Designing a nanobody against a C2H2-type domain protein

The target is a C2H2-type domain-containing protein from Eumetazoa, possibly a single domain of it.

Target sequence: MGRKKKKQMKPWCWYCNREFDDEKILIQHQKAKHFKCHICYKKLYTGPGLAIHCMQVHKEKIDKVPNSLPGRNNTEIEIYGMEGIPEEDVKAHEKNKSKKTSD

Starting nanobody: QVQLVESGGGLVQAGGSLTLSCVASGRPLSTFIMGWFRQAPGKEREFVAAIGRFLGITNYADSVKGRFTISRDDAKNTVYLQMNSLKPEETAVYYCAALVGLALWRTEDEYDYWGQGTQVTVSS

Backbone model:
Amino acid sequence: MGRKKKKQMKPWCWYCNREFDDEKILIQHQKAKHFKCHICYKKLYTGPGLAIHCMQVHKEKIDKVPNSLPGRNNTEIEIYGMEGIPEEDVKAHEKNKSKKTSD
Amino acid sequence: QVQLVESGGGLVQAGGSLTLSCVASGRPLSTFIMGWFRQAPGKEREFVAAIGRFLGITNYADSVKGRFTISRDDAKNTVYLQMNSLKPEETAVYYCAALVGLALWRTEDEYDYWGQGTQVTVSS
């Protein structure tokens, strides 16, 4: 008896909506495009991590995650790859994906 | 070969507290997103809480927010559910579940491995 027919969603970035072939590539993208310090170029793991680093190391407050869509640039939400994405946004993304593939 | 064994269930008075444990074997706990689900008699199984593999990222059903806390100890291969201010309607069998890969954490069909469950009975 099979457990279920599980559809694997394609990894995607909450900050910019880009899709990737695997979560490792997604995590590398987030570190390079969203979580890189603009002063010392250190790559952090999350938005809060970047904000803490900038304040503690450079005394520089950042208000927005770099290279992010409006409404998706909050430095306080903790997202790492696909973990931490609000599930309504996951469902909305999957709905759009399903609509695109049915064309 | 992955096995999940829940424990810590029992009888508790309304307003009381209980801690559930779930021990994983066969694979390191660190490889899973871990969740708790519950099923009351005559009802569908429902999501309670989940915790991610990294950073302690959690997700709770609205009905338990602020009262229940999920945690994990990867060194002990154990996930916990601390339940406070319990209500009679929370009487159910509580299931530990493990999720491999990318999925919706609240959706039971996404979870790959399940425990046998532990009964929690909240008396009024």

The site combines loop residues, including the target's Lys6, Glu78, Tyr80, Met82 and Glu83, with helical ones, including Glu23, Glu87, Val90 and Lys91. The binder meets it with CDR2 and CDR3. Numbering runs sequentially along each chain and follows no antibody scheme. Every structure and outcome here is computed, not measured. Each trial alters the working design, meaning the best so far.

1. Problem: The binder's Tyr111, in CDR3, has no stable contact with the target. If you try Tyr111→Leu, what do you anticipate for binding? Solution: A large predicted decline. The variant cannot be placed on the target with confidence. Contacts do not explain this, but the tyrosine may support the loop's shape.

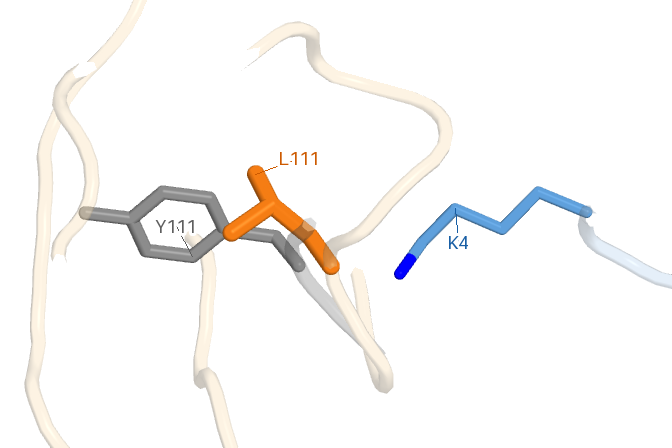
Tyr111→Leu overlaid on the earlier pose near target Lys4, with the old side chain gray, the new one orange and target residues blue. These views use one predicted model apiece and draw its polar contacts as dashes; some don't hold up in repeat predictions, and the text doesn't count them.

2. Problem: What would you expect Tyr111→Trp, at the same non-contacting position, to do to binding strength? Solution: Probably weaken it. Tryptophan also finds no lasting contact. Elsewhere, bonds to target Glu83 and Glu87 rearrange, and the binder's Arg53 loses its Glu83 salt bridge. An aromatic ring alone seems insufficient to stand in for tyrosine.

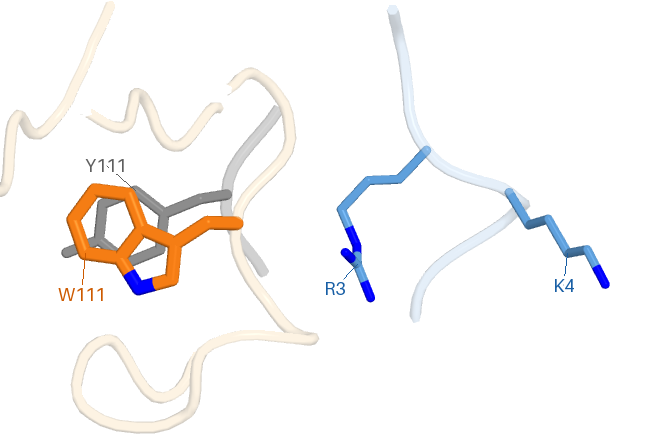
Tyr111→Trp with target Arg3 and Lys4.

3. Problem: Leu55, in CDR2, rests against target Glu78 and Tyr80. Is Leu55→Arg favourable or unfavourable for binding? Solution: Favourable, by prediction. Arginine keeps the Tyr80 contact, reaches target Thr46 and forms a salt bridge with Glu78. A polar group plausibly suits that carboxylate better than leucine does. Arg55 enters the working design.

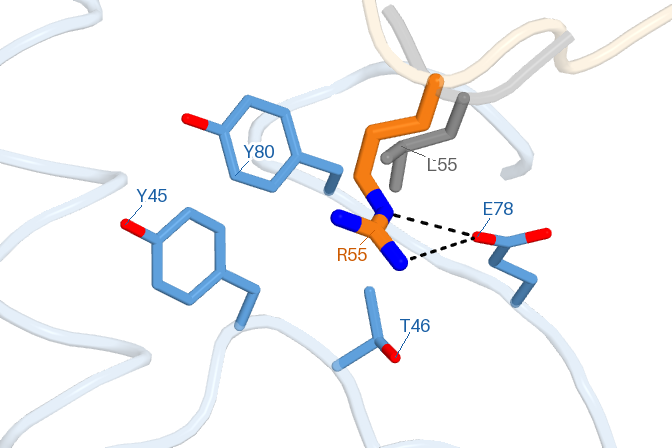
Leu55→Arg with target Tyr45, Thr46, Glu78 and Tyr80.

4. Problem: Imagine giving up that arginine, with its Thr46, Glu78 and Tyr80 contacts, through Arg55→Asn. How would affinity compare? Solution: Predicted affinity is roughly unchanged. Asparagine hydrogen-bonds to target Glu78 and still lies against Tyr80, suggesting that polarity is enough here without a charge. Arg55 stays.

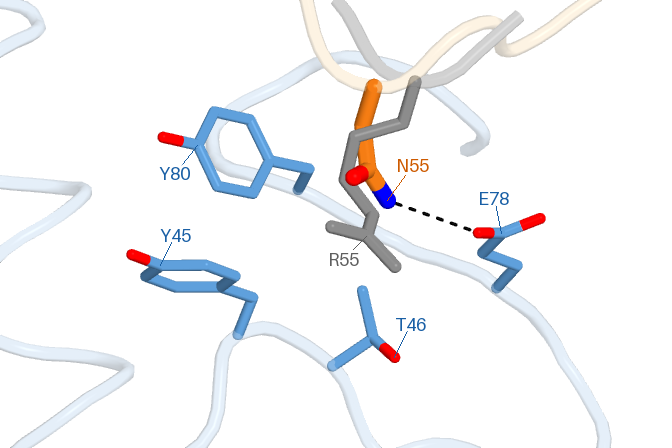
Arg55→Asn with target Tyr45, Thr46, Glu78 and Tyr80.

5. Problem: Arg53, in CDR2, forms salt bridges with target Glu23 and Glu83, and its backbone also bonds to Glu83. Does the Arg53→Thr variant hold on more tightly? Solution: Seemingly not; its predicted grip loosens greatly. Threonine hydrogen-bonds to Glu83 through both backbone and side chain, but the salt bridges vanish, as does binder Phe54's packing on Glu83. A short, neutral group apparently cannot serve both acids.

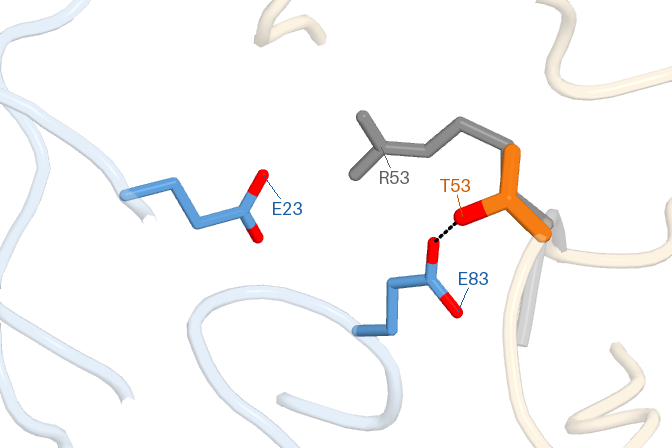
Arg53→Thr with target Glu23 and Glu83.

6. Problem: If you remove that same bridging side chain entirely with Arg53→Gly, what do you anticipate? Solution: A large predicted decline. The backbone bond to target Glu83 survives, and binder residues 55 to 57 add their own, yet both salt bridges are gone. As with threonine, hydrogen bonds seem a poor substitute for the positive charge.

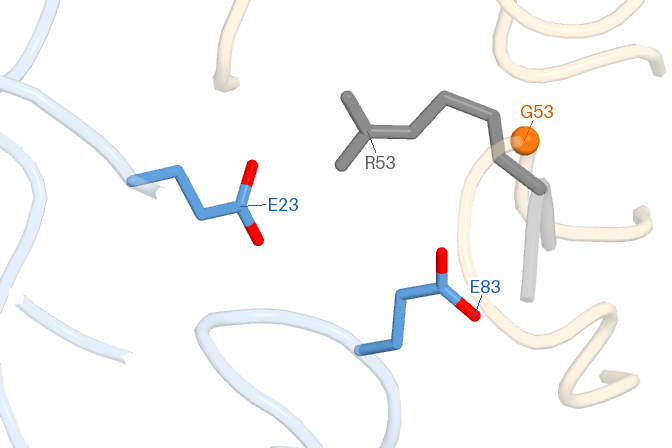
Arg53→Gly with target Glu23 and Glu83.

7. Problem: Ala103, in CDR3, makes no consistent target contact. What would you expect Ala103→Tyr to do to binding? Solution: Probably weaken it. Tyrosine packs against target Gln8, Met82 and Val90 and hydrogen-bonds to Gln8 and the Met9 backbone. However, the binder's Val100, Glu110 and Asp112 all release target Lys6, which may cost more than the ring gains.

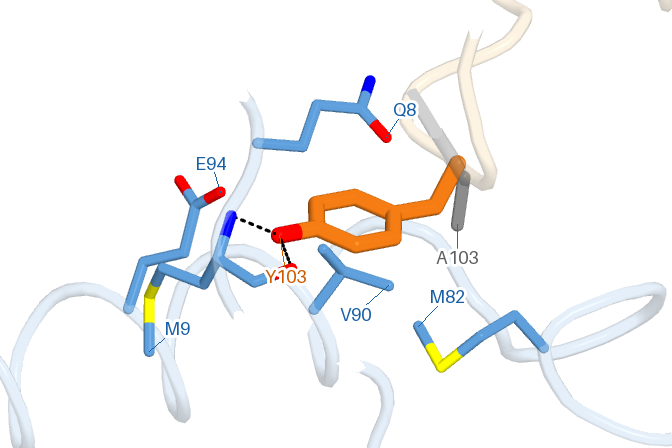
Ala103→Tyr with target Gln8, Met9, Met82, Val90 and Glu94.

8. Problem: Phe54, in CDR2, touches target Glu23, Tyr80 and Glu83, with a backbone bond to the last. Is Phe54→Asn favourable or unfavourable? Solution: Neither; it looks neutral in the prediction. Asparagine retains only the Tyr80 contact, so the ring's other contacts probably contribute little. Phe54 stays.

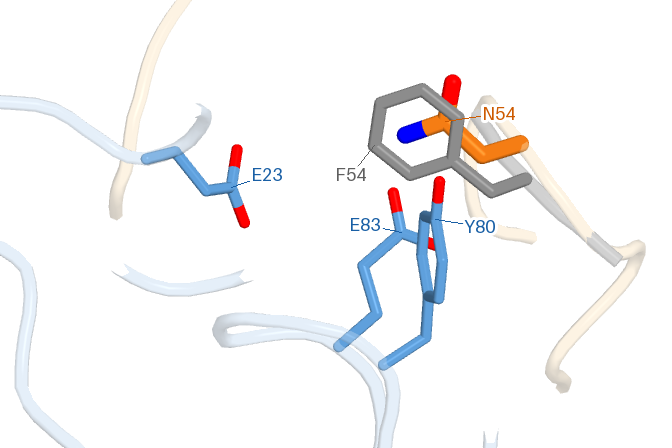
Phe54→Asn with target Glu23, Tyr80 and Glu83.

9. Problem: Imagine a version differing only by Ala103→Val, a modest enlargement of that non-contacting alanine. How would its affinity compare? Solution: Predicted affinity is lower. Valine gains no steady contact, while binder Phe54 loses its bond to target Glu83 and binder Leu104 leaves target Lys91. Since tyrosine also fares worse, this position may need to stay small.

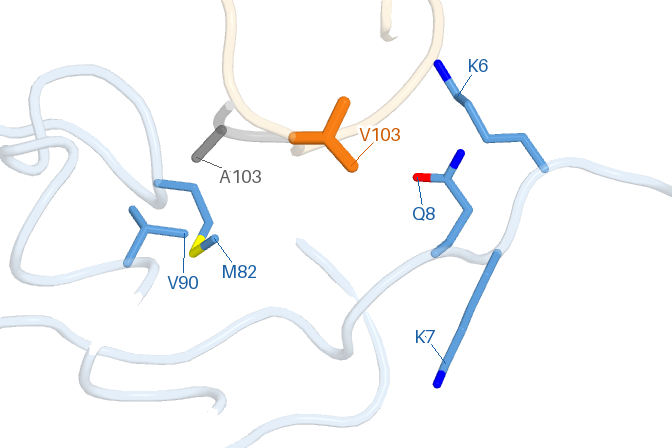
Ala103→Val with target Lys6, Lys7, Gln8, Met82 and Val90.

10. Problem: In the working design, Leu102 of CDR3 lies against target Met9. Does the Leu102→Met variant hold on more tightly? Solution: Seemingly not; its modelled grip loosens. Methionine spreads across target Met9, Lys10, Pro11 and Met82, but the binder's Phe54, Arg55 and Trp105 lose contacts with Glu83, Thr46 and Glu87, respectively. The longer side chain may shift how both loops sit.

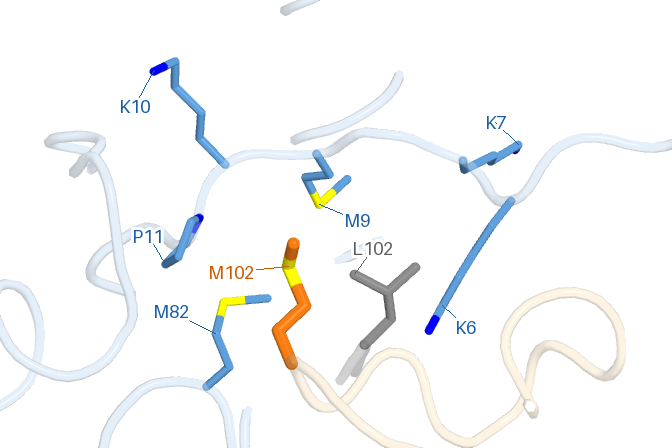
Leu102→Met with target Met9, Lys10, Pro11 and Met82.

11. Problem: Arg106, in CDR3, leans on target Glu87 and bonds to it through its backbone. If you try Arg106→Met, what do you anticipate? Solution: Essentially no predicted change. Methionine preserves both interactions, which suggests that neither needs a charge. Arg106 stays.

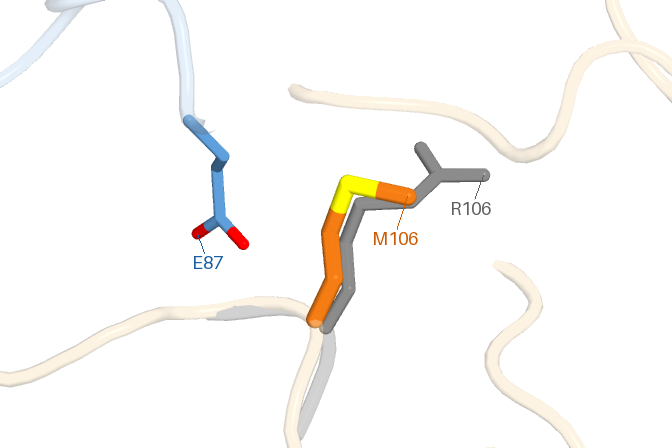
Arg106→Met with target Glu87.

12. Problem: Gly52, in CDR2, only grazes target Glu83. What would you expect Gly52→Gln to do to binding? Solution: Probably weaken it greatly. Glutamine presses on Glu83 and some contacts appear elsewhere, but binder Arg53 loses its salt bridge to that residue, and packing on target Thr46 and Lys91 is lost. The added side chain likely crowds the pairing of Arg53 with Glu83.

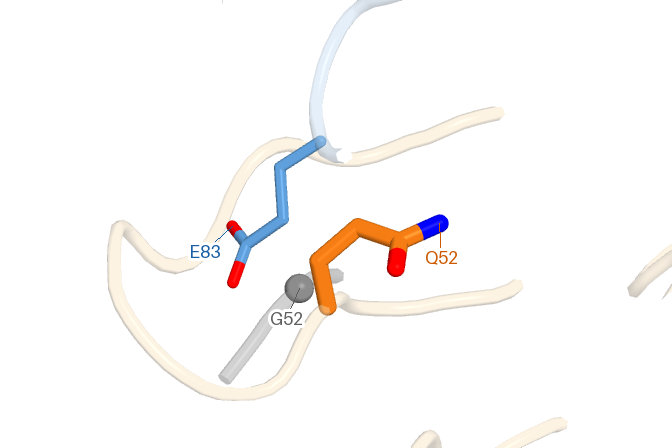
Gly52→Gln with target Glu83.

13. Problem: Thr107, in CDR3, just brushes target Glu87. Is Thr107→Ile favourable or unfavourable? Solution: Neither; predicted binding is about the same. Isoleucine makes no lasting contact, so little seems to be at stake in this design. Thr107 stays.

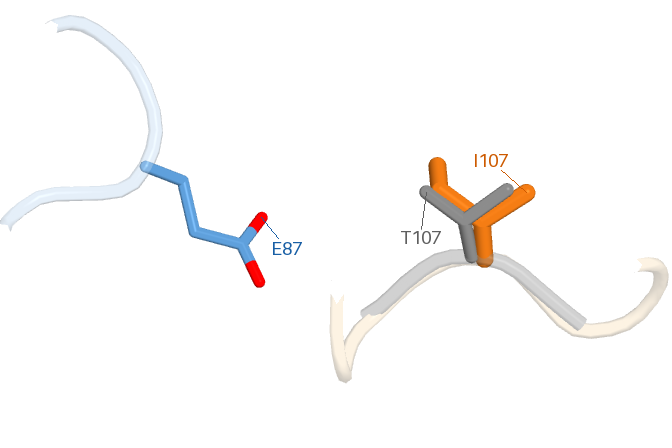
Thr107→Ile with target Glu87.

14. Problem: Glu110, in CDR3, bonds to target Lys6 through its backbone. Imagine reversing its charge with Glu110→Arg. How would affinity compare? Solution: Predicted affinity is higher. The backbone bond persists, binder Leu102 gains contact with target Glu23, and binder Phe54 loses its bond to Glu83. These contacts do not clearly explain the gain, though a positive charge may suit the target's acidic helix around Glu87 and Glu94. Arg110 joins the working design.

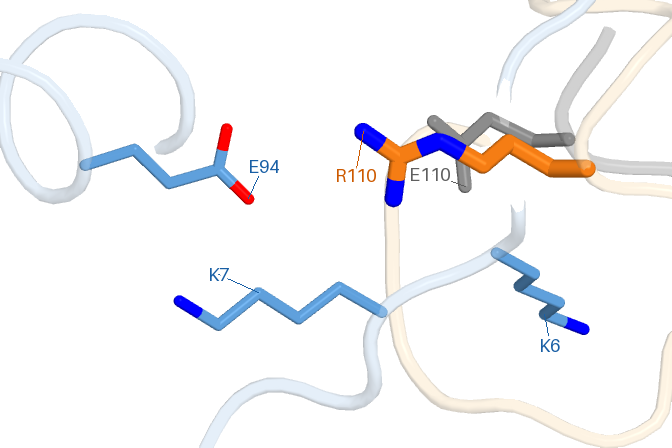
Glu110→Arg with target Lys6, Lys7 and Glu94.

15. Problem: Trp105, in CDR3, packs against target Glu83 and makes a backbone bond to Glu87. Does the Trp105→Gly variant hold on more tightly? Solution: Seemingly not; its predicted grip loosens sharply. Glycine scarcely reaches Glu87. Despite gains elsewhere, binder Arg53 loses its Glu83 salt bridge and binder Leu104 leaves target Val90. Removing the ring probably leaves a gap that unsettles its neighbours.

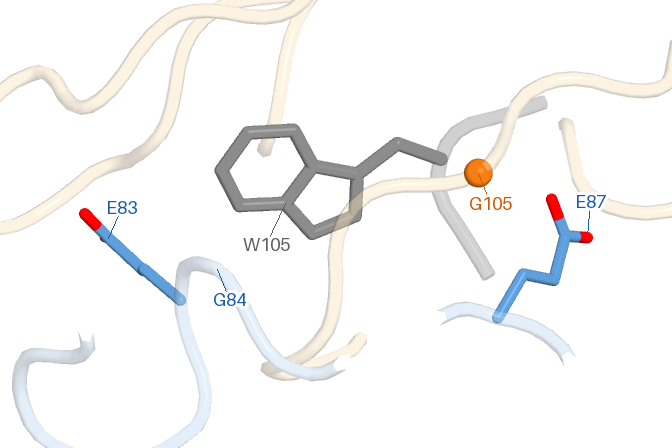
Trp105→Gly with target Glu83, Gly84 and Glu87.

16. Problem: Leu99, in CDR3, has only a glancing contact with target Lys6. If you try Leu99→Ile, what do you anticipate? Solution: A predicted decline. Isoleucine has no steady contact, and binder Ala103 loses the packing on target Val90 that it has in the current working design. Branching nearer the backbone may alter the loop's shape.

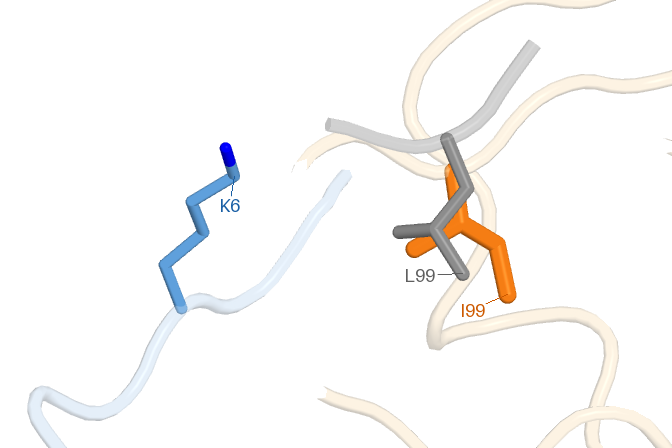
Leu99→Ile with target Lys6.

17. Problem: Return to Trp105, which touches target Glu83 and Glu87. What would you expect Trp105→Phe to do to binding? Solution: Probably strengthen it. Phenylalanine packs against target Glu87 and Val90, and binder Arg53, Phe54 and Ile57 gain contacts with Glu83 or Tyr80. Binder Arg55 gives up its Glu78 salt bridge, and binder Leu104 leaves Val90 and Lys91. Considering glycine too, the position seems to need bulk, with the smaller ring fitting better. Phe105 is kept.

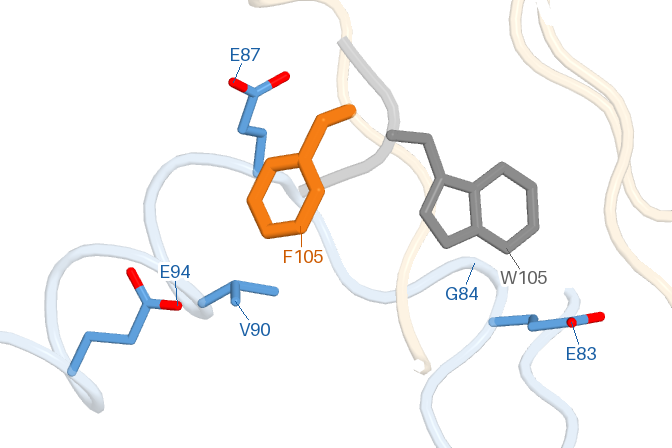
Trp105→Phe with target Glu83, Gly84, Glu87, Val90 and Glu94.

The best design overall carries Leu55→Arg, Glu110→Arg and Trp105→Phe. It is predicted to bind far better than the start, with a confidently modelled interface in which its Arg110 also forms a salt bridge with target Glu94.

Final sequence: QVQLVESGGGLVQAGGSLTLSCVASGRPLSTFIMGWFRQAPGKEREFVAAIGRFRGITNYADSVKGRFTISRDDAKNTVYLQMNSLKPEETAVYYCAALVGLALFRTEDRYDYWGQGTQVTVSS

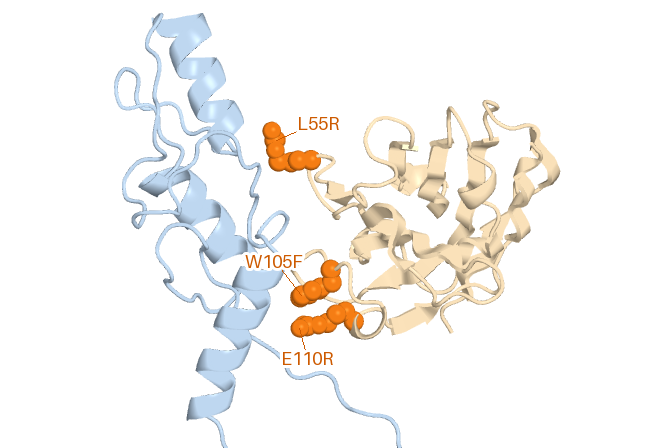
The final complex, with the target pale blue, the binder pale orange and side chains that differ from the start as orange spheres.

What does this target want from a binder? In CDR2, the predictions favour arginine at 53 bridging target Glu23 and Glu83, glycine beside it at 52, and a polar residue at 55 near target Glu78 and Tyr80. In CDR3, they favour phenylalanine at 105 against target Glu87 and Val90, leucine at 102 by target Pro11 and Met82, and arginine over glutamate at 110. Target Lys6 stays held by the backbone of binder residues 100 and 110 and by a salt bridge from Asp112. Binder positions 54, 106 and 107 tolerate the replacements tried.

The predictions argue against removing the binder's charge at 53 or its ring at 105, enlarging Gly52 or Ala103, and replacing Leu99 or Tyr111, although those two hardly meet the target. Extra contacts at one position do not ensure better predicted binding when established ones are lost elsewhere.